# Design review: a minibinder against a Donghicola response regulator

The target was a response regulator transcription factor from Donghicola, possibly a single domain of the full protein.

Target sequence: MSRTIVAIFERNPDHADALVSMLRGFPQLEVLYFQNAERMLEDTAAVDVYVLGLDDMGPDQLEVLHRLRLTKRGQHAGIALCSAKTETDLLQAFEAHDFDSFVSKDWVSPAQLYLAITAALRSARWRLNHKCAVHSMPNLCCKFTEDAPAAAAE

Starting binder: SPETIALRKQILASYLNDPDPEVAEYARRAYRYAIEHPDDPDLESALEEFVDKLRELLRRQQQ

Predicted structure:
Amino acid sequence: MSRTIVAIFERNPDHADALVSMLRGFPQLEVLYFQNAERMLEDTAAVDVYVLGLDDMGPDQLEVLHRLRLTKRGQHAGIALCSAKTETDLLQAFEAHDFDSFVSKDWVSPAQLYLAITAALRSARWRLNHKCAVHSMPNLCCKFTEDAPAAAAE
Amino acid sequence: SPETIALRKQILASYLNDPDPEVAEYARRAYRYAIEHPDDPDLESALEEFVDKLRELLRRQQQ
């Protein structure tokens, strides 16, 4: 039985230890930790979900998200943000930035962190498995599927 | 209880950007209600109903 590989990015090692400890109770998860964004971006592990620990949702903090989404692994993986001080801006953040799920550092618990990870994984798998979403979002479909769907499938 | 309310809000927050637009739209409406009505005496039970409906929407994809 393969485990779900979760990479935690968190600059503060005490916060990182808390997040890793919360996931220890879920044997289906294999947890990797990155303190440094460059190391995470260079790493070749096949990560299923990234958890990005942020201090806030400001542009400097969100830079790591944008850089990760530029990589192939980051495009295919689920991405959950774990951030402080953002509850009132969360709806706007989902419209402006490319991440899959969110958990507040102020209320994070093992159950909430696990939920955010599984929600992000669901989003990533939905993107790989694009049958119904393709028909409900034709502008995206027209670019990739309607012009050459049979050739791609063969 | 405030702990239960926080848990239920976080459940909704996990699906605000779900790729299924029916799930995402429902989660966003429910989450917005919770943020805009923090003093509603029925908030805890309303959130329970929202989470139950959200879970029903998620199960439909197993069809």

Every structure and binding outcome here came from computation, and none was measured.

The starting design was a 63-residue minibinder with three helices. Helix 1 lay along the target's W107, Q112, L115 and A119, while its K9 formed a salt bridge with target E87. In the following loop, L16 and N17 met the target's F94, D18 paired with R122, and P19 and D20 rested on W126. Helix 2 covered the target's L90 and L91, with R28 reaching E95, and helix 3 touched R122.

Each design was compared with the baseline, the best design up to that point. All residues below numbered 87 or higher belong to the target, and the rest to the binder.

## 1. I35H and Q61W

According to the model, I35H with Q61W likely had no effect on binding. I35 in helix 2 had packed against target E87, and Q61 in helix 3 had hydrogen-bonded to R122. Neither replacement held a steady contact, and binder Y31 also left L91. These contacts may have contributed little. The baseline stayed.

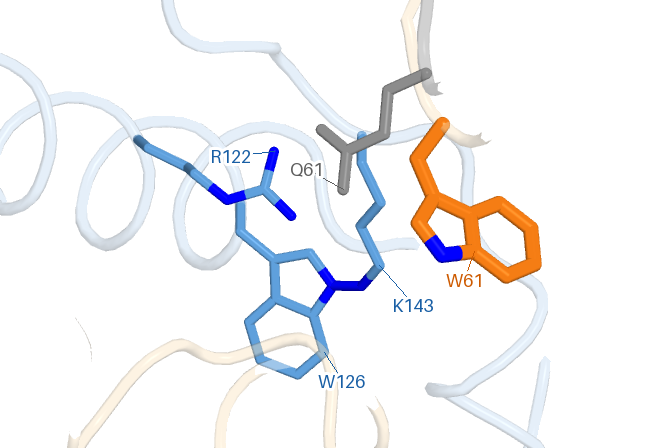
Q61W near target R122, W126 and K143, with the old side chain gray, the new one orange and target residues blue. Here and below, any dashes link polar atoms that lie close in one sampled model; the text follows the consensus of the predictions, so the two can differ.

## 2. L16V, D18L and Y31W

Together, L16V, D18L and Y31W likely disfavored complex formation. Loop residue L16 had sat on the target's L90, L91 and F94, D18 had paired with R122, and Y31 in helix 2 had covered L90 and L91. The variant could not be placed reliably. Leucine cannot form aspartate's salt bridge, and tryptophan might crowd the patch, but no single cause could be assigned. The set was dropped.

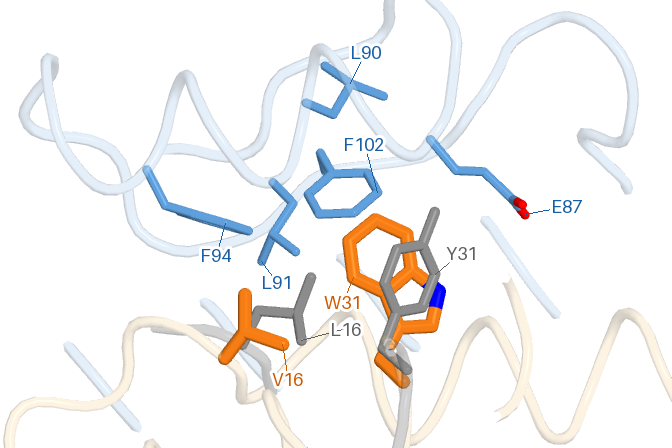
Y31W and L16V beside target E87, L90, L91, F94 and F102.

## 3. S14A and Q61S

The S14A, Q61S variant was predicted to perform far better than the baseline. Position 14 in helix 1 still packed against target L115, and serine at 61 kept the hydrogen bond to R122. Binder Q10 gained a hydrogen bond to the backbone of S104, while R28 lost its salt bridge to E95. Alanine favors helices and plausibly suited a leucine neighbor better than a hydroxyl did, though this design did not separate the mutations. Both entered the baseline.

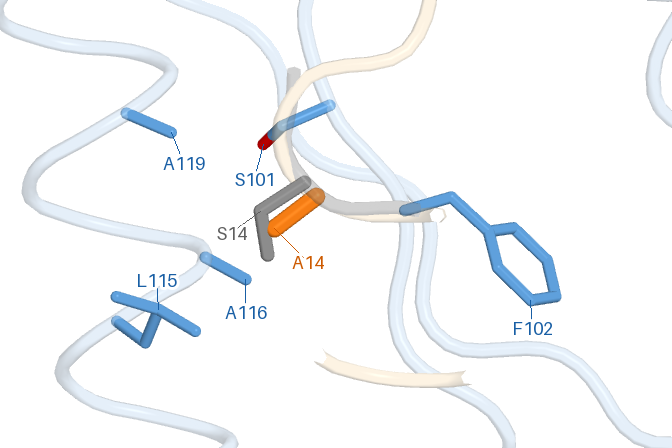
S14A among target S101, F102, L115, A116 and A119.

## 4. D20E, R28E and R32Q

Relative to the baseline, D20E, R28E and R32Q greatly weakened the predicted association. Loop residue D20 had rested on target W126, and both helix 2 arginines had lain against L91. No dependable pose emerged. Removing positive charge and adding a glutamate near the target's E95 may have caused repulsion, although D20E could also have contributed. None was kept.

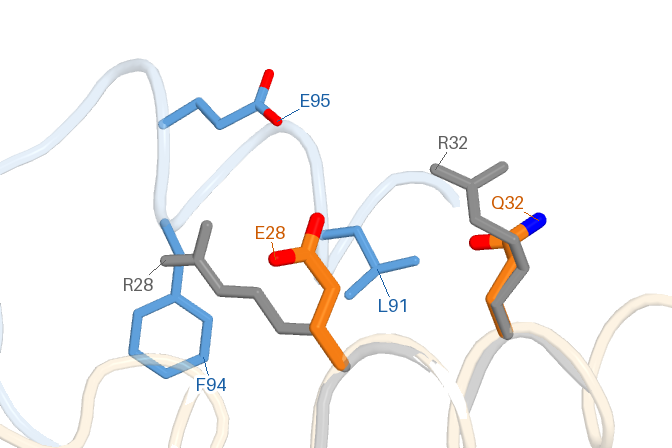
R28E and R32Q near target L91, F94 and E95, with the variant laid onto the earlier design's pose.

## 5. L7M

L7M was predicted to be neutral for binding. Leucine in helix 1 had packed against target Q112, whereas the more flexible methionine only grazed it. That packing seemed to matter little in this pose, and leucine stayed.

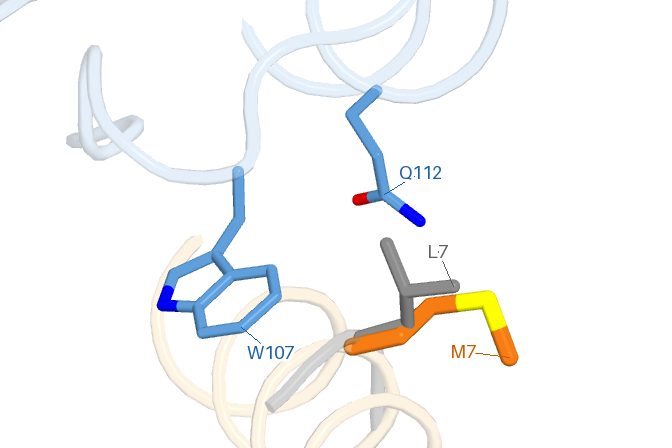
L7M beside target W107 and Q112.

## 6. L7I

In a word, the prediction for L7I was neutral. Isoleucine, which branches closer to the backbone, also loosened the contact with target Q112. Position 7 apparently tolerated several hydrophobic shapes of similar size. The baseline was unchanged.

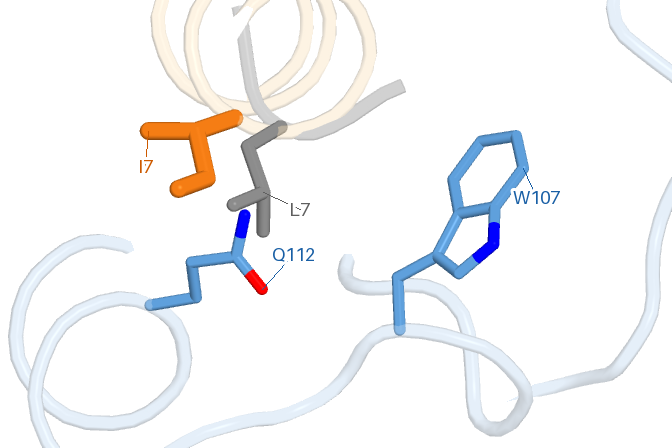
L7I beside target W107 and Q112.

## 7. A14S

By the model's account, A14S likely diminished binding. Both residues packed against target L115, so the contacts alone did not explain the loss. This reversal did isolate position 14, showing that alanine accounted for at least some of the gain in design 3. A polar hydroxyl was probably a poorer match for this nonpolar surface. Alanine was retained.

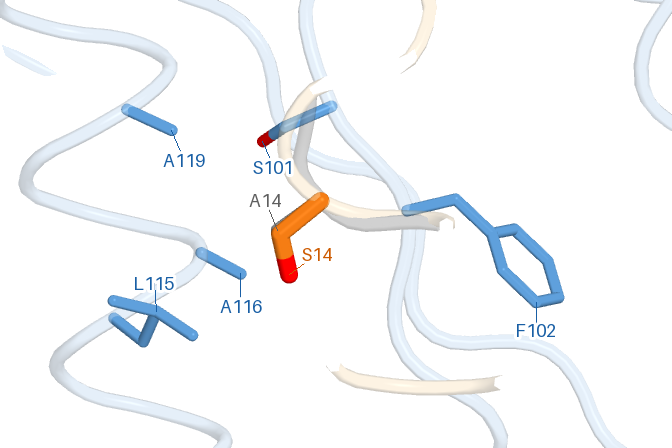
A14S among target S101, F102, L115, A116 and A119.

## 8. K9D

K9D likely worked against complex formation. The helix 1 lysine had formed a salt bridge with target E87, while aspartate found no lasting partner. The binder shifted, and its Q10 lost the hydrogen bond to the S104 backbone. Negative charge near E87 may have been the problem, as may aspartate's poor fit within helices. The mutation was not kept.

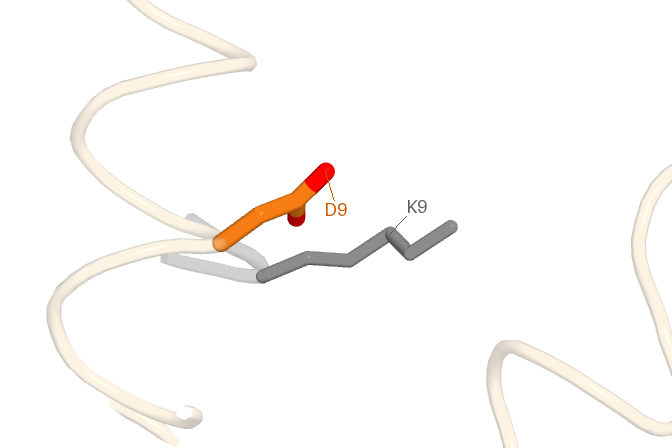
K9D, with the old binder laid onto the new pose and no target residue close enough to draw.

## 9. K9F, I11M and A13L

The variant carrying K9F, I11M and A13L, all in helix 1, was predicted to outperform the baseline. F9 gave up the E87 salt bridge without finding another steady contact. M11 only brushed target L115, where isoleucine had packed, and L13, like alanine, just skimmed L90, F94 and F102.

The pose moved. The backbone of binder A6 gained a hydrogen bond to Q112 and L7 reached A111, while the A6–W107, Q10–S104 and Y15–L115 contacts disappeared. The gain may have come from this reseating, and no mutation could be credited alone. The salt bridge was evidently dispensable here, suggesting that K9D had suffered from the aspartate itself. All three mutations were carried forward.

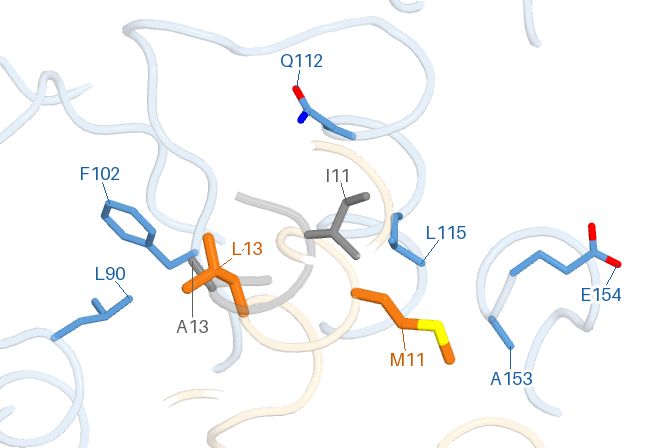
A13L and I11M with target L90, F102, Q112, L115, A153 and E154.

## 10. I35V

I35V did not alter the predicted association. In the current pose, neither isoleucine nor the smaller valine at this helix 2 position touched the target consistently, so there was probably little to lose. Isoleucine stayed.

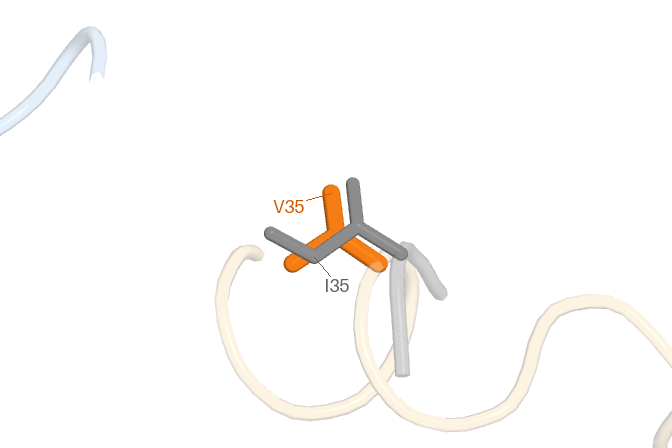
I35V, with no target residue close enough to draw.

## 11. A14I and Q62S

A14I with Q62S was predicted to be neutral for binding. Isoleucine extended position 14's packing from target L115 to Q112 and A116, while position 62 in helix 3 remained at the fringe of R122. The binder shifted, regaining the A6–W107 and Q10–S104 contacts. Its backbone hydrogen bond to Q112 passed from A6 to L7, and L7 stopped packing against A111 and Q112. A larger nonpolar residue seemed to fit at 14, but perhaps only by trading contacts. Neither mutation was adopted.

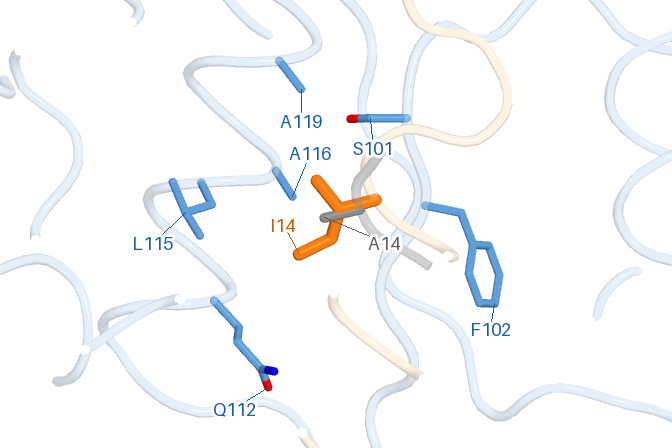
A14I among target S101, F102, Q112, L115, A116 and A119.

## 12. R55L and L58Y

For R55L with L58Y, the one-word prediction was worse. In helix 3, position 55 had no stable target contact before or after, and tyrosine at 58 lay against R122 as leucine had. The pose shifted, restoring Y15 to target L115 but losing the A6–Q112 hydrogen bond and the L7–A111 packing. The larger ring or the lost charge may have unsettled the binder, but the contacts did not distinguish them. The baseline held.

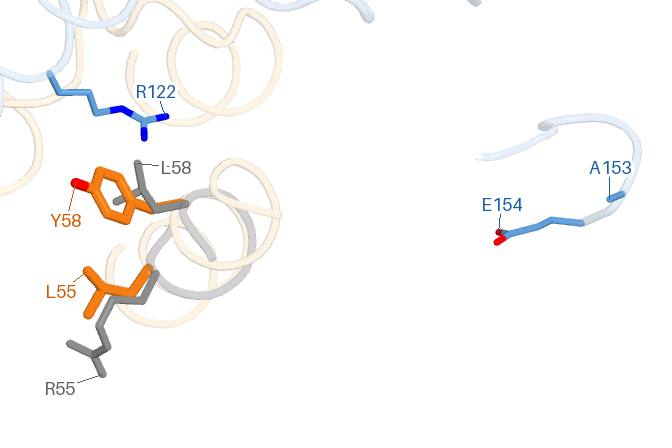
L58Y and R55L with target R122, A153 and E154.

## 13. L13H, P19G and Q62M

The model indicated that L13H, P19G and Q62M likely diminished binding by a wide margin. H13 packed more closely against target L90 and F102 than leucine had. G19 replaced proline's packing on S123 and W126 with a backbone hydrogen bond to S123, and position 62 stayed marginal to R122.

As the binder moved, N17 met D100, Y31 met E87 and I35 met L91, but A6 and L7 lost their hold on A111 and Q112. A polar ring against a hydrophobic patch and a more flexible loop were both plausible costs. The set was discarded.

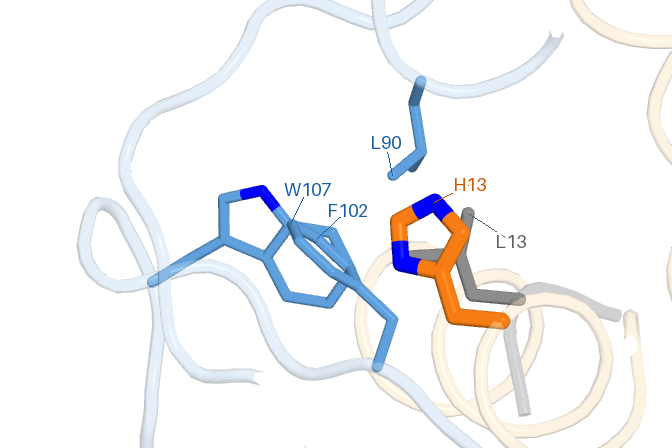
L13H beside target L90, F102 and W107.

## 14. L16V

L16V likely favored complex formation. The shorter loop residue kept target L91 and F94 but released L90, which binder L13 now packed against. L7 also reached L115, while A6 lost its hydrogen bond to Q112. Valine may have made room for helix 1 to settle. This pointed toward D18L or Y31W as the trouble in design 2, although that background had differed. L16V joined the baseline.

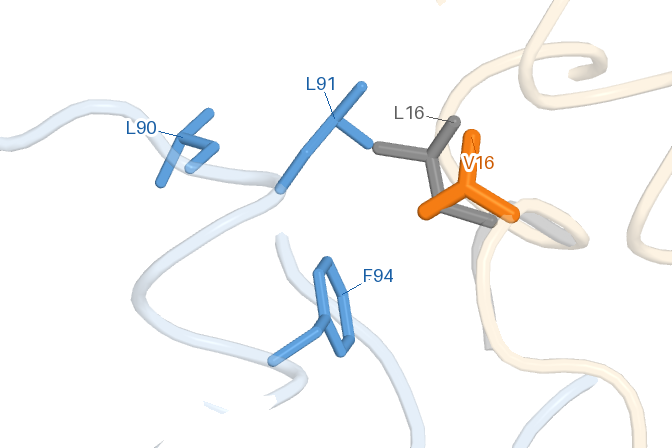
L16V against target L90, L91 and F94.

## 15. Y15H, R28E and L58T

The Y15H, R28E, L58T variant was predicted to perform far worse than the baseline. Y15 in helix 1 had packed against target A119, R28 had by now regained its salt bridge to E95, and L58 had lain against R122. The model found no trustworthy pose. R28E recurred from design 4, making repulsion from E95 a reasonable suspect, but the smaller, more polar residues at 15 and 58 could also have cost packing. None was carried forward.

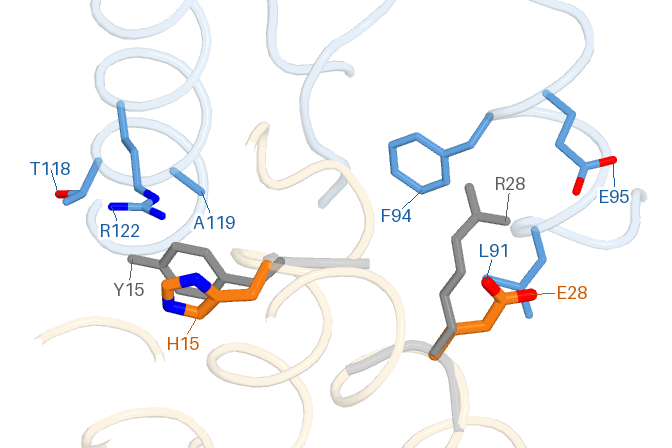
R28E and Y15H near target L91, F94, E95, T118, A119 and R122, with the variant laid onto the earlier design's pose.

## 16. N17H

N17H left the predicted association essentially unchanged. Histidine preserved the loop's packing against target F94 but lost asparagine's hydrogen bond to the F99 backbone. Either that bond was worth little or the ring compensated for it. Asparagine stayed.

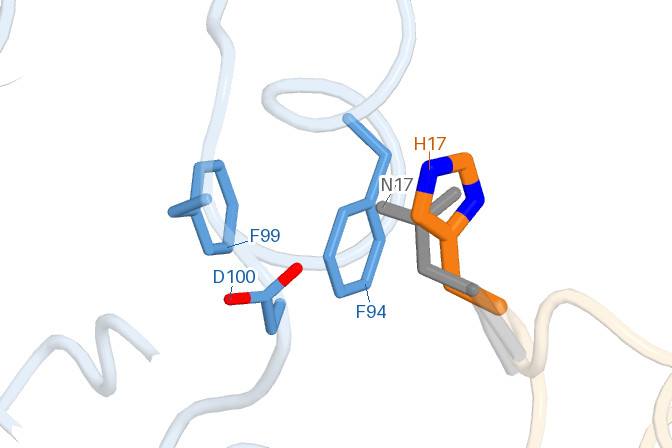
N17H beside target F94, F99 and D100.

## 17. L13W

L13W was predicted to be strongly detrimental to binding. Leucine had packed against both target L90 and F102, whereas tryptophan kept only L90, and binder Y31 came away from L91. The large, rigid indole probably fitted this spot poorly and disturbed the neighboring packing. Leucine was retained.

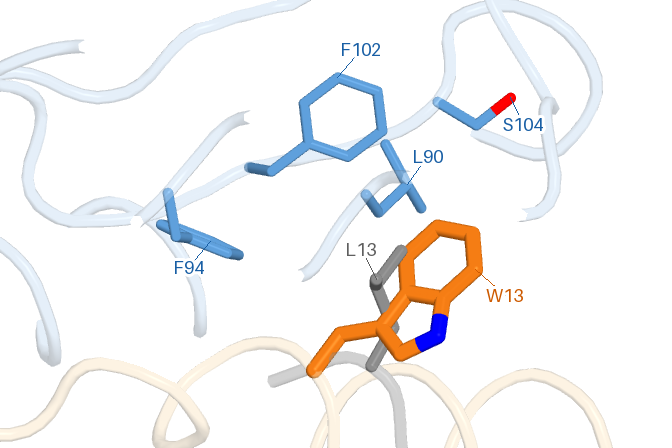
L13W among target L90, F94, F102 and S104.

## The final design

The best overall was design 14, which differed from the start by K9F, I11M, A13L, S14A, L16V and Q61S. It was predicted to bind far better than the starting design, and its interface was modelled with confidence.

Final binder: SPETIALRFQMLLAYVNDPDPEVAEYARRAYRYAIEHPDDPDLESALEEFVDKLRELLRRSQQ

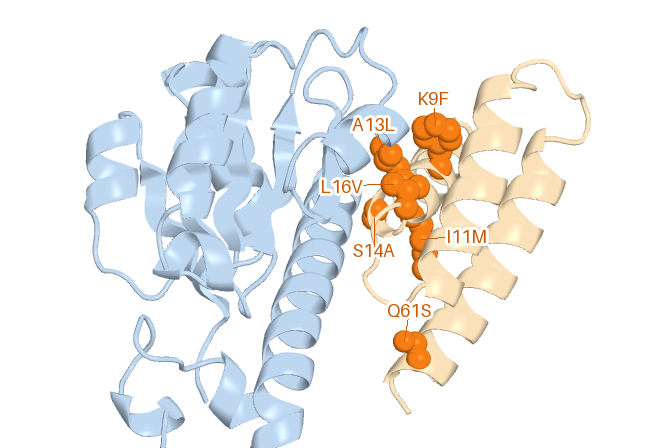
The whole final complex, with the target pale blue, the binder pale orange and side chains that differ from the start as orange spheres.

## What the target wanted

The predictions favored compact nonpolar side chains against the target's L90, L91, F94, F102 and L115. The clearest evidence came from single mutations, in which leucine beat tryptophan at binder position 13, alanine beat serine at 14, and valine beat leucine at 16. Position 7 accepted leucine, methionine or isoleucine. Q10, never mutated, ended up hydrogen-bonding to the F102 backbone and packing against V103, Q112 and L115.

Around this core, the favored design paired R28 with target E95 and D18 with R122. It set Y15 on A119, Y31 on L91, L58 against R122, and P19 and D20 on W126. Designs that replaced these residues fared worse in the predictions, but always with other mutations present, so their individual importance remained uncertain. Positions 17, 35, 61 and 62 appeared more forgiving.

The predictions argued against aspartate at 9, tryptophan at 13 and serine at 14, and more tentatively against glutamate at 28 or glycine at 19. Overall they favored modest hydrophobic residues at the center of the interface, with complementary charges facing the target's E95 and R122.